# An antibody against a Strongyloides UPF0506 domain

The surface this antibody Fv covers on the Strongyloides UPF0506 domain-containing protein centers on an acid-rich helix and the asparagine-rich loop leading into it, with other helices on either side. All structures and binding outcomes here are computed, not measured.

Target: MITLFLLASITIVNSKRYCGSQLKNFVAKTCGFAGEPTPCLKNNAENDLDELCCKNSCTINDVKRECCWTKSCLDRCYPGKKYNSGQVW

Starting Fv: VH: QVQLQQPGAELVRPGASVKLSCKASGYDFNKDKMNWFKQRPDQGLEWIGRIWLLYDLIHYNQKFKDKAILTVDRSSSTAYMQLSSLTSEDSAVYYCTRTYYDEETDYGLEYWGQGTSVTVSS VL: DVVMTQTPLSLPVSLGDQASISCRSSQTVETFLGSIYLHWYLQKPGQSPKLLIYKVSNRASGVPDRFSGSGSGTDFTLKISRVEAEDLGVYFCSQDYLGDITFGGGTKLEIK

Computed backbone of the complex, before any changes:
């Protein structure tokens, strides 16, 4: 019972509303890459994260789903940098 | 290939209800949003609402909150919109839509059903 | 409740003309990272709307480069550099910021 309650509490505590600069900082911390000043996200992720996190609430895992570190994404986000994929498993 | 199948036409009487279907195929129905639109020749395009299946979030345009009910059947990958208390103002073409979410490439592949023409007449 | 005001309502042209369509939003439609979620659609007679331009200036797949979008703040423009017969129809601007979708009233591009 205590273990199940703690797991449920951890999940509930991590869901929070993030707007504006708070959301920008949360996304930059979660999806940051190679010291770049801006994170690289999947397509349409900015609007989806604004809707989910600001209009509703979200967790760190919701934001992580929108990070993109494939070569194709990195070429789009950081033109001319020639990063290879940022494979993280 | 992504497809959104809608019935072509519905003829209904005033005061009745109708349930419009949108059968999805060719993508993971449970990860995406499904939007519904109304179009009359003299009123342009109006957004009715959306269901975001990944999060079980439903959002309505305030104008339609008492007119439309959005539901899904996940096992058949089918979205539904029920319109109630039909009047001549509800005679329109109704579209379901899905914006393709590609993780890596340019997006903007938008998929529209062919539309269901609802005619409300006595 | 973002209101999209589109002008003109009708735009008669000759083939080969340049066309310009204006759209104004009642407020900014900008994300937390500064992307502007303003889009343009073309609806040809008897067809569903088709996306032309997304996020102000990006052409959708298969859209010719004679279509261009521009704008900032709340004022946006679609330009067609040389109108062809296949370009005739009704043009809509839209926004979907935060998932609350609204459309302009439409601009009918038609032959003089």

HC and LC mark the antibody's heavy and light chains, each numbered sequentially; residues without either label belong to the target. Every design is built on and compared with the reference, the best design so far.

1. With histidine in place of HC Tyr101, in CDR-H3, the modelled interface holds level. Tyrosine rests against Asn43, whereas the smaller, polar ring hydrogen-bonds to Asp48, apparently an even trade. The starting Fv remains the reference.

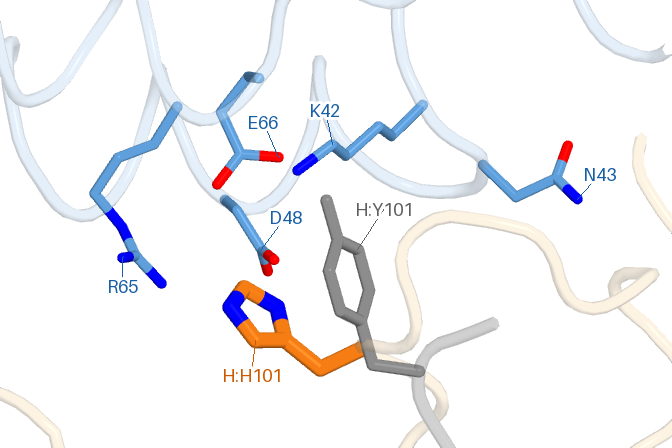
Histidine (orange) in place of HC Tyr101 (gray), with target residues including Asn43 and Asp48 in blue. In every panel, a dashed line is a polar contact in that particular model; the text counts only contacts that most of the models share.

2. Glutamate in place of HC Tyr107, also in CDR-H3, is predicted to be neutral. The ring's contact with Asn44 disappears and the acid finds no steady partner, suggesting that this contact contributes little.

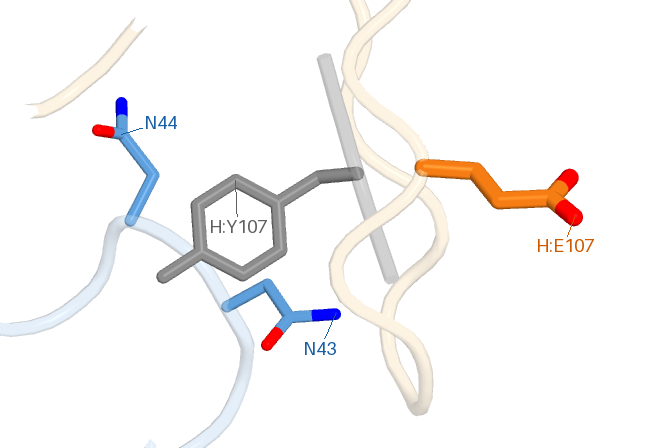
Glutamate in place of HC Tyr107, with Asn43 and Asn44.

3. Tyrosine in place of HC Trp52, in CDR-H2, makes the modelled interaction weaker. Tryptophan spans Asp48, Glu51 and Leu52 on the central helix, but tyrosine reaches only Asp48. HC Lys33 also loses its salt bridge to Glu51. The broad indole seems necessary to cover this patch.

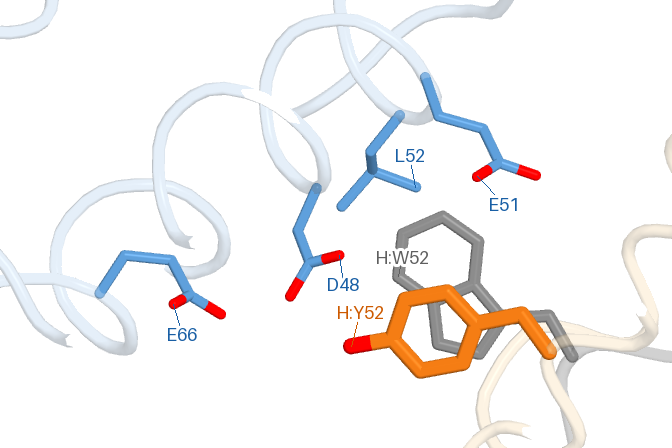
Tyrosine in place of HC Trp52, with Asp48, Glu51 and Leu52.

4. Tyrosine in place of LC Gly99, in CDR-L3, is predicted to be tolerated, without benefit. Glycine only grazes Asn47 and Glu51, while the new ring lies against Lys55. Neighboring LC Leu98 loses its hold on Asn47 and Asp50, which may cancel the gain.

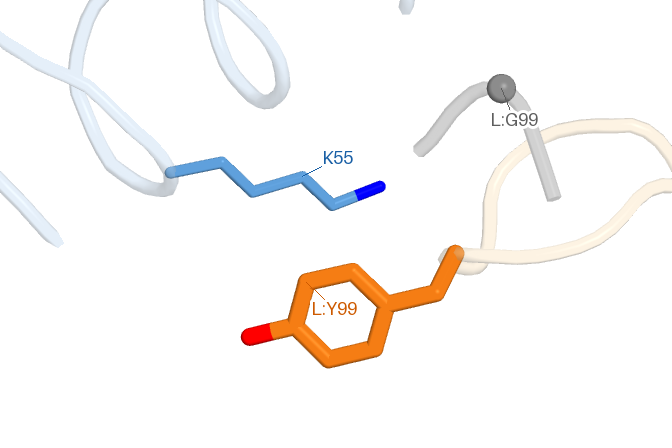
Tyrosine in place of LC Gly99 near Lys55, with the old binder overlaid on the new pose.

5. This design puts glutamate in place of LC Thr31 and histidine in place of LC Tyr37, both in CDR-L1, and leucine in place of LC Asp100 in CDR-L3. The modelled interface deteriorates. Glutamate swaps threonine's hydrogen bond to Glu46 for one to Asn47, but brings negative charge close to Asp50. Histidine drops tyrosine's bond to Asn44, and leucine touches Lys55 without aspartate's salt bridge. Any of these could contribute.

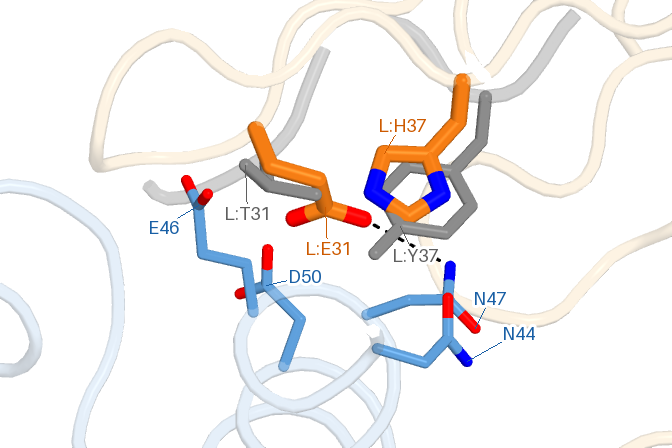
Glutamate in place of LC Thr31 and histidine in place of LC Tyr37, with Asn44, Glu46, Asn47 and Asp50.

6. Glutamate in place of HC Tyr55 in CDR-H2, asparagine in place of LC Thr31 and glutamine in place of LC Leu98 in CDR-L3 are together predicted to be damaging. Glutamate forms a salt bridge to Arg65, but sets a like charge beside Asp62, where tyrosine packed. Asparagine loses the bond to Glu46. Glutamine gains a bond to Asp50 and gives up a backbone bond to Lys55. The individual effects cannot be separated.

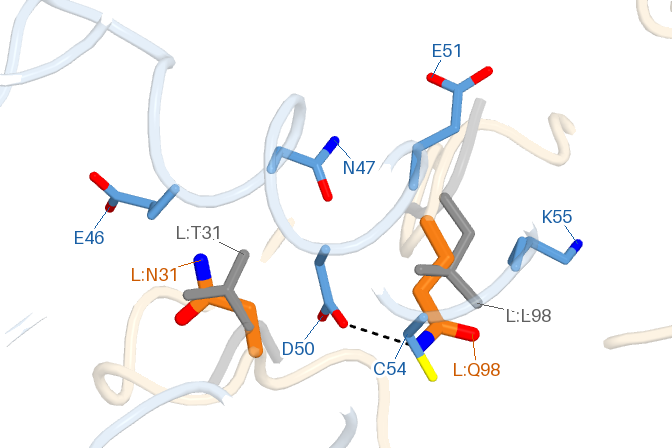
Glutamine in place of LC Leu98 and asparagine in place of LC Thr31, with Glu46, Asn47, Asp50 and Lys55.

7. Serine in place of HC Tyr107 leaves the modelled interaction about as strong. It gives up Asn44 and merely brushes Asn43. As with glutamate, the ring appears dispensable.

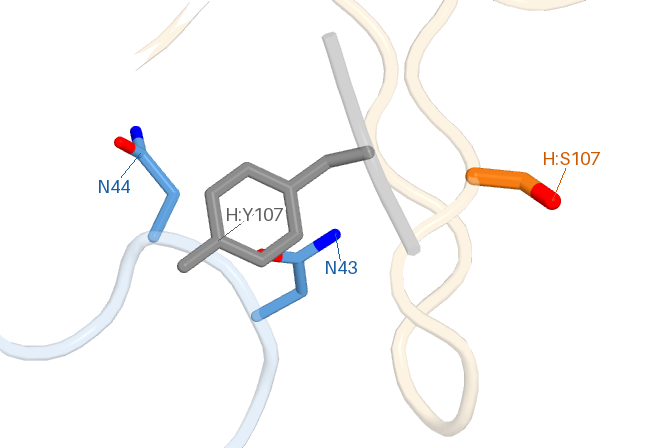
Serine in place of HC Tyr107, with Asn43 and Asn44.

8. With aspartate in place of HC His59 in CDR-H2, plus aspartate in place of HC Tyr101 and leucine in place of HC Asp102 in CDR-H3, the Fv is far less likely to bind, by the model. Histidine hardly meets Lys55; its replacement forms a salt bridge there, but sits near negatively charged Glu51. Both CDR-H3 positions let go of Asn43, and the whole pose shifts, so no single mutation can be blamed.

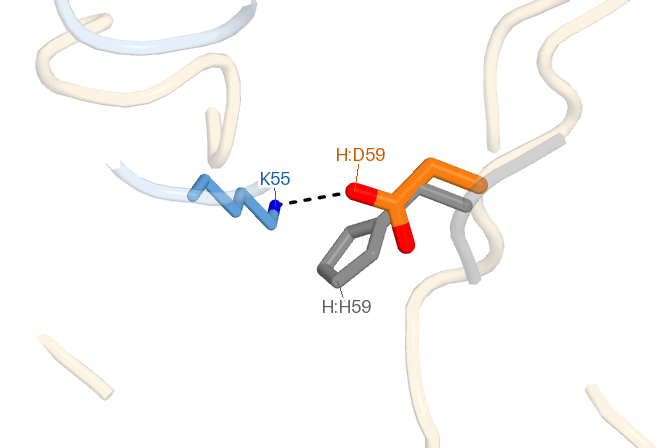
Aspartate in place of HC His59, with Lys55.

9. Glutamine in place of LC Phe32, in CDR-L1, is predicted to be deleterious. Phenylalanine nestles between helices, against Leu23, Lys24, Val27, Glu46, Leu49 and Asp50. Glutamine touches only Gly20. A flexible amide is probably a poor substitute for a ring in this partly hydrophobic pocket.

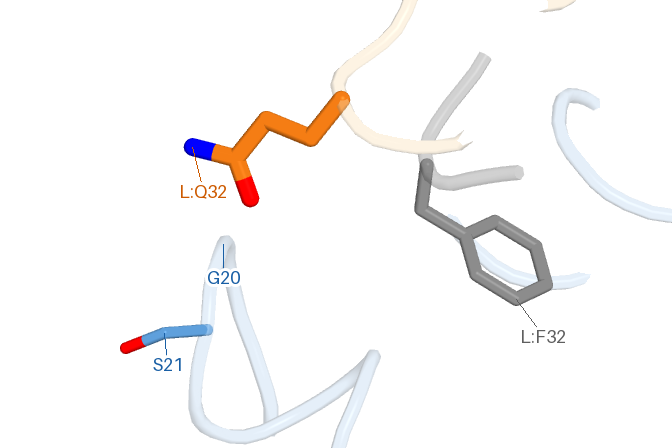
Glutamine in place of LC Phe32 near Gly20 and Ser21, with the old binder overlaid on the new pose.

10. Asparagine in place of HC Asp106, in CDR-H3, brings no real change to the modelled interface. Aspartate only skims Asn43 and Arg76, and asparagine settles against Arg76. The charge seems to matter little in this pose.

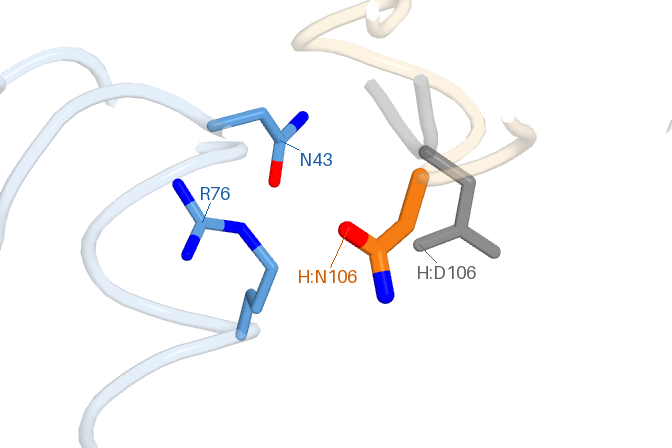
Asparagine in place of HC Asp106, with Asn43 and Arg76.

11. With tryptophan in place of HC Gly108, in CDR-H3, the modelled interaction gets stronger. Glycine has no lasting contact, whereas the indole reaches Asn44. HC Glu103 also gains contact with Thr70, and HC Asp106 with Ser72, although HC Asp102 loses its backbone bond to Asn43. The added bulk may both fill a gap and reseat the loop. This design becomes the reference.

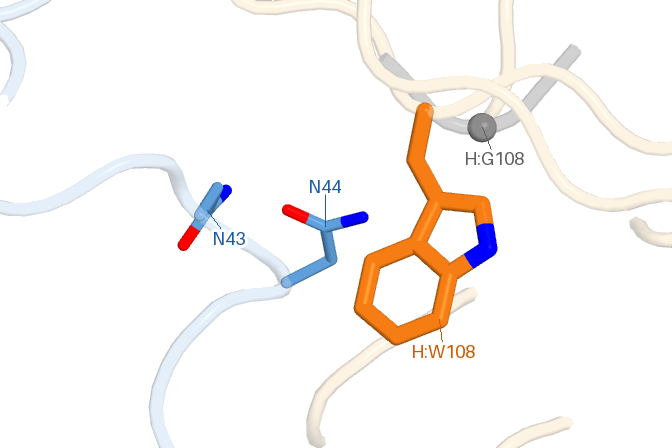
Tryptophan in place of HC Gly108 near Asn43 and Asn44, with the old binder overlaid on the new pose.

12. Phenylalanine in place of LC Tyr37 is predicted to be beneficial. In the current reference, tyrosine hydrogen-bonds to Glu46. Phenylalanine cannot, but stays against Glu46 and Asn47 and adds Asn44. Perhaps the hydroxyl's bonds do not repay the cost of taking it out of water. The mutation is carried forward.

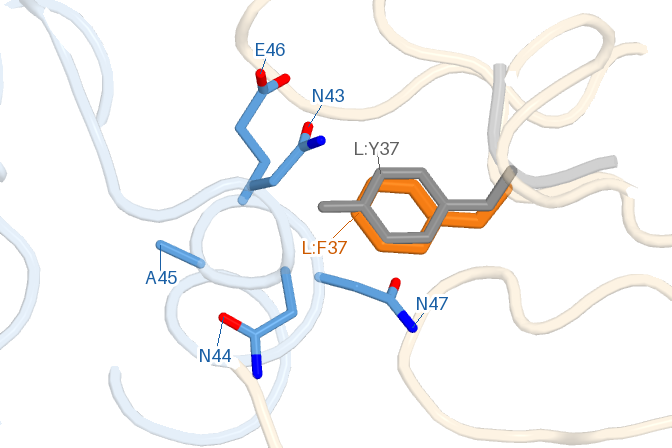
Phenylalanine in place of LC Tyr37, with Asn44, Glu46 and Asn47.

13. Histidine in place of LC Leu33, in CDR-L1, makes the Fv less likely to bind, by the model. Both side chains touch Glu46, but histidine leaves Lys24 for Pro39. Leucine may be the better match for the hydrocarbon stem of that lysine.

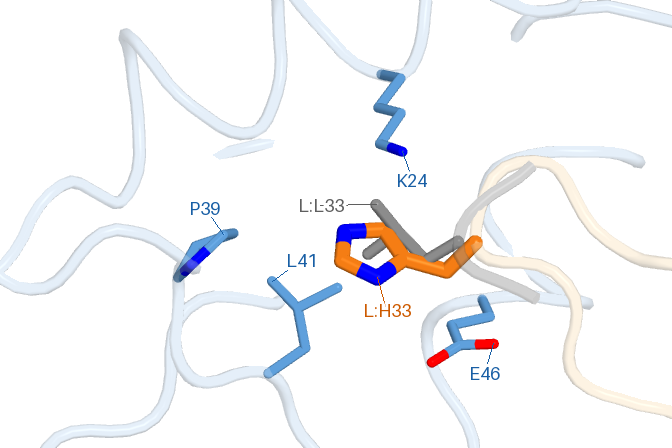
Histidine in place of LC Leu33, with Lys24, Pro39 and Glu46.

14. Arginine in place of HC Leu57, in CDR-H2, is predicted to be neutral. It keeps leucine's contact with Asn56 and adds a hydrogen bond to the Ser57 backbone, which apparently earns too little to justify a new reference.

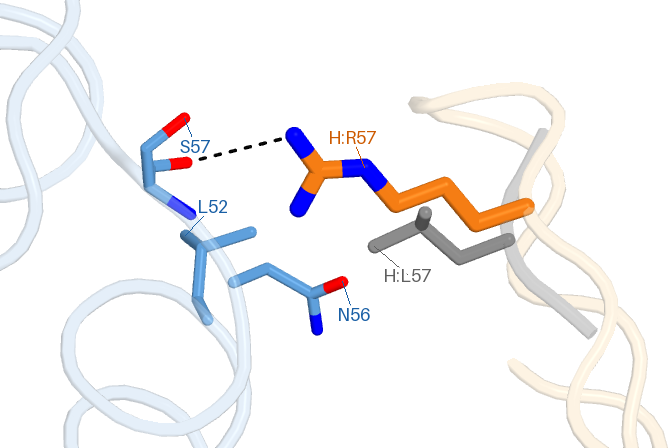
Arginine in place of HC Leu57, with Leu52, Asn56 and Ser57.

15. With arginine in place of HC Thr99, at the base of CDR-H3, the modelled interaction is essentially unchanged. Neither side chain steadily engages the target, and the contacts gained and lost elsewhere seem to balance.

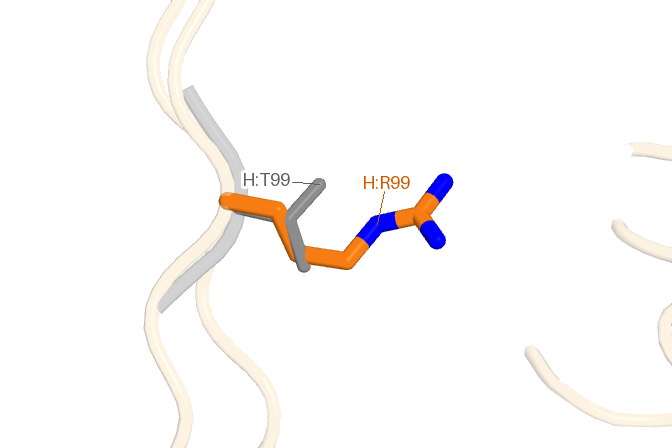
Arginine in place of HC Thr99, with no target residue close enough to show.

16. Serine in place of HC Tyr107, now beside HC Trp108, is predicted to be tolerated, with no advantage. Tyrosine has no steady target contact in this reference, so serine has little to lose, and it adds none of its own.

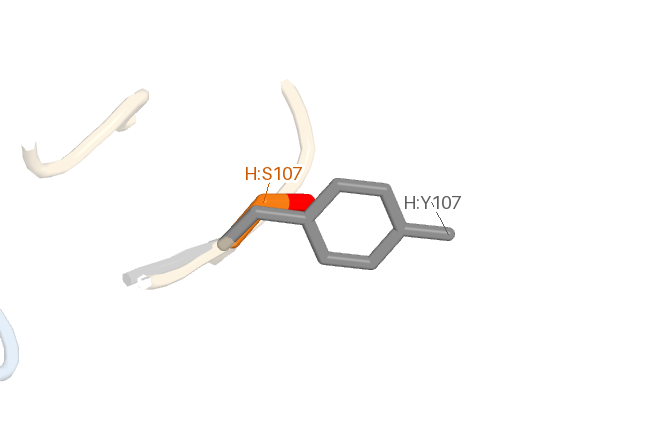
Serine in place of HC Tyr107, with no target residue near enough to draw.

17. Phenylalanine in place of HC Tyr101, serine in place of HC Asp106 and leucine in place of LC Ser35 in CDR-L1 come together, and the modelled interface deteriorates sharply. Tyrosine by now touches Lys42, Asn43, Asn44 and Cys73; phenylalanine keeps only Asn43. Serine forfeits the salt bridge that HC Asp106 has formed with Arg76 since design 10, and leucine cannot keep LC Ser35's hydrogen bond to Glu46. Each loss is a plausible contributor.

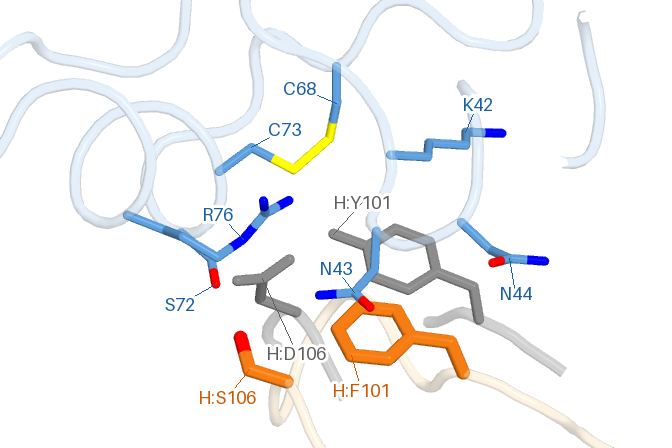
Phenylalanine in place of HC Tyr101 and serine in place of HC Asp106, with Lys42, Asn43, Cys73 and Arg76.

18. Histidine in place of HC Tyr101, aspartate in place of HC Glu103 in CDR-H3 and serine in place of LC Leu98 are combined, and the modelled interface improves. Histidine covers less surface than tyrosine but hydrogen-bonds to the Asn43 backbone. Aspartate loses glutamate's salt bridge to Lys42, keeps the backbone bond to Thr70 and touches Cys68. Serine trades leucine's packing for side-chain bonds to Asp50 and Lys55. Histidine alone was neutral in an earlier background, so the credit belongs to the set, which is kept.

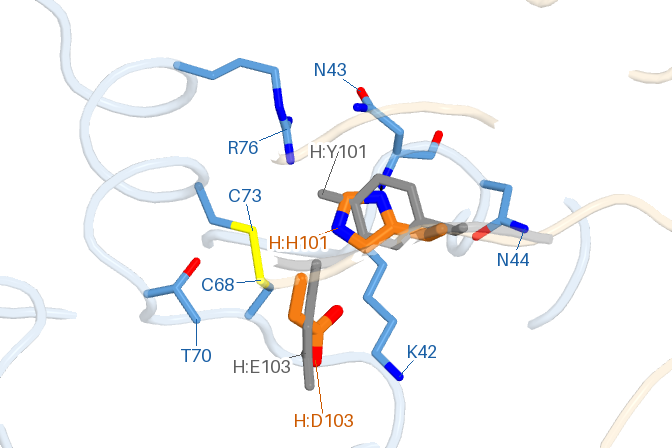
Histidine in place of HC Tyr101 and aspartate in place of HC Glu103, with Lys42, Asn43, Cys68 and Thr70.

Design 18 is the best overall, far more likely to bind than the start, by the model, and its predicted interface is confident. It carries HC His101, HC Asp103, HC Trp108, LC Phe37 and LC Ser98.

Final Fv: VH: QVQLQQPGAELVRPGASVKLSCKASGYDFNKDKMNWFKQRPDQGLEWIGRIWLLYDLIHYNQKFKDKAILTVDRSSSTAYMQLSSLTSEDSAVYYCTRTYHDDETDYWLEYWGQGTSVTVSS VL: DVVMTQTPLSLPVSLGDQASISCRSSQTVETFLGSIFLHWYLQKPGQSPKLLIYKVSNRASGVPDRFSGSGSGTDFTLKISRVEAEDLGVYFCSQDYSGDITFGGGTKLEIK

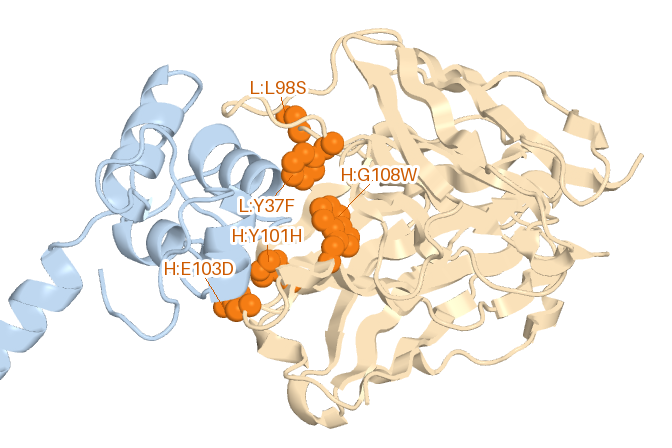
The final complex, with the target pale blue, the binder pale orange and the changed side chains as orange spheres.

For this target, the predictions favor well-fitted nonpolar side chains at several positions: LC Phe32 in the pocket by Leu23, Val27 and Leu49, LC Leu33 against Lys24, HC Trp52 across the central helix, HC Trp108 on Asn43 and Asn44, and LC Phe37 against Glu46 and Asn47.

Around these, the favored design supplies matching polar partners, though their separate contributions are less certain. HC Lys33 and HC Arg50 meet the acids of the central helix, HC Asp106 pairs with Arg76, and HC His101 bonds to Asn43. Hydroxyls serve Glu46 (LC Thr31 and LC Ser35), Asp50 and Lys55 (LC Ser98), and Asp62 (HC Tyr55).

The predictions argue against shrinking HC Trp52 or making LC Phe32 or LC Leu33 polar. More tentatively, from combined mutations, they discourage new acids beside Asp50, Glu51 or Asp62. HC positions 57, 99 and 107 accept the substitutions tried but offer no predicted gain.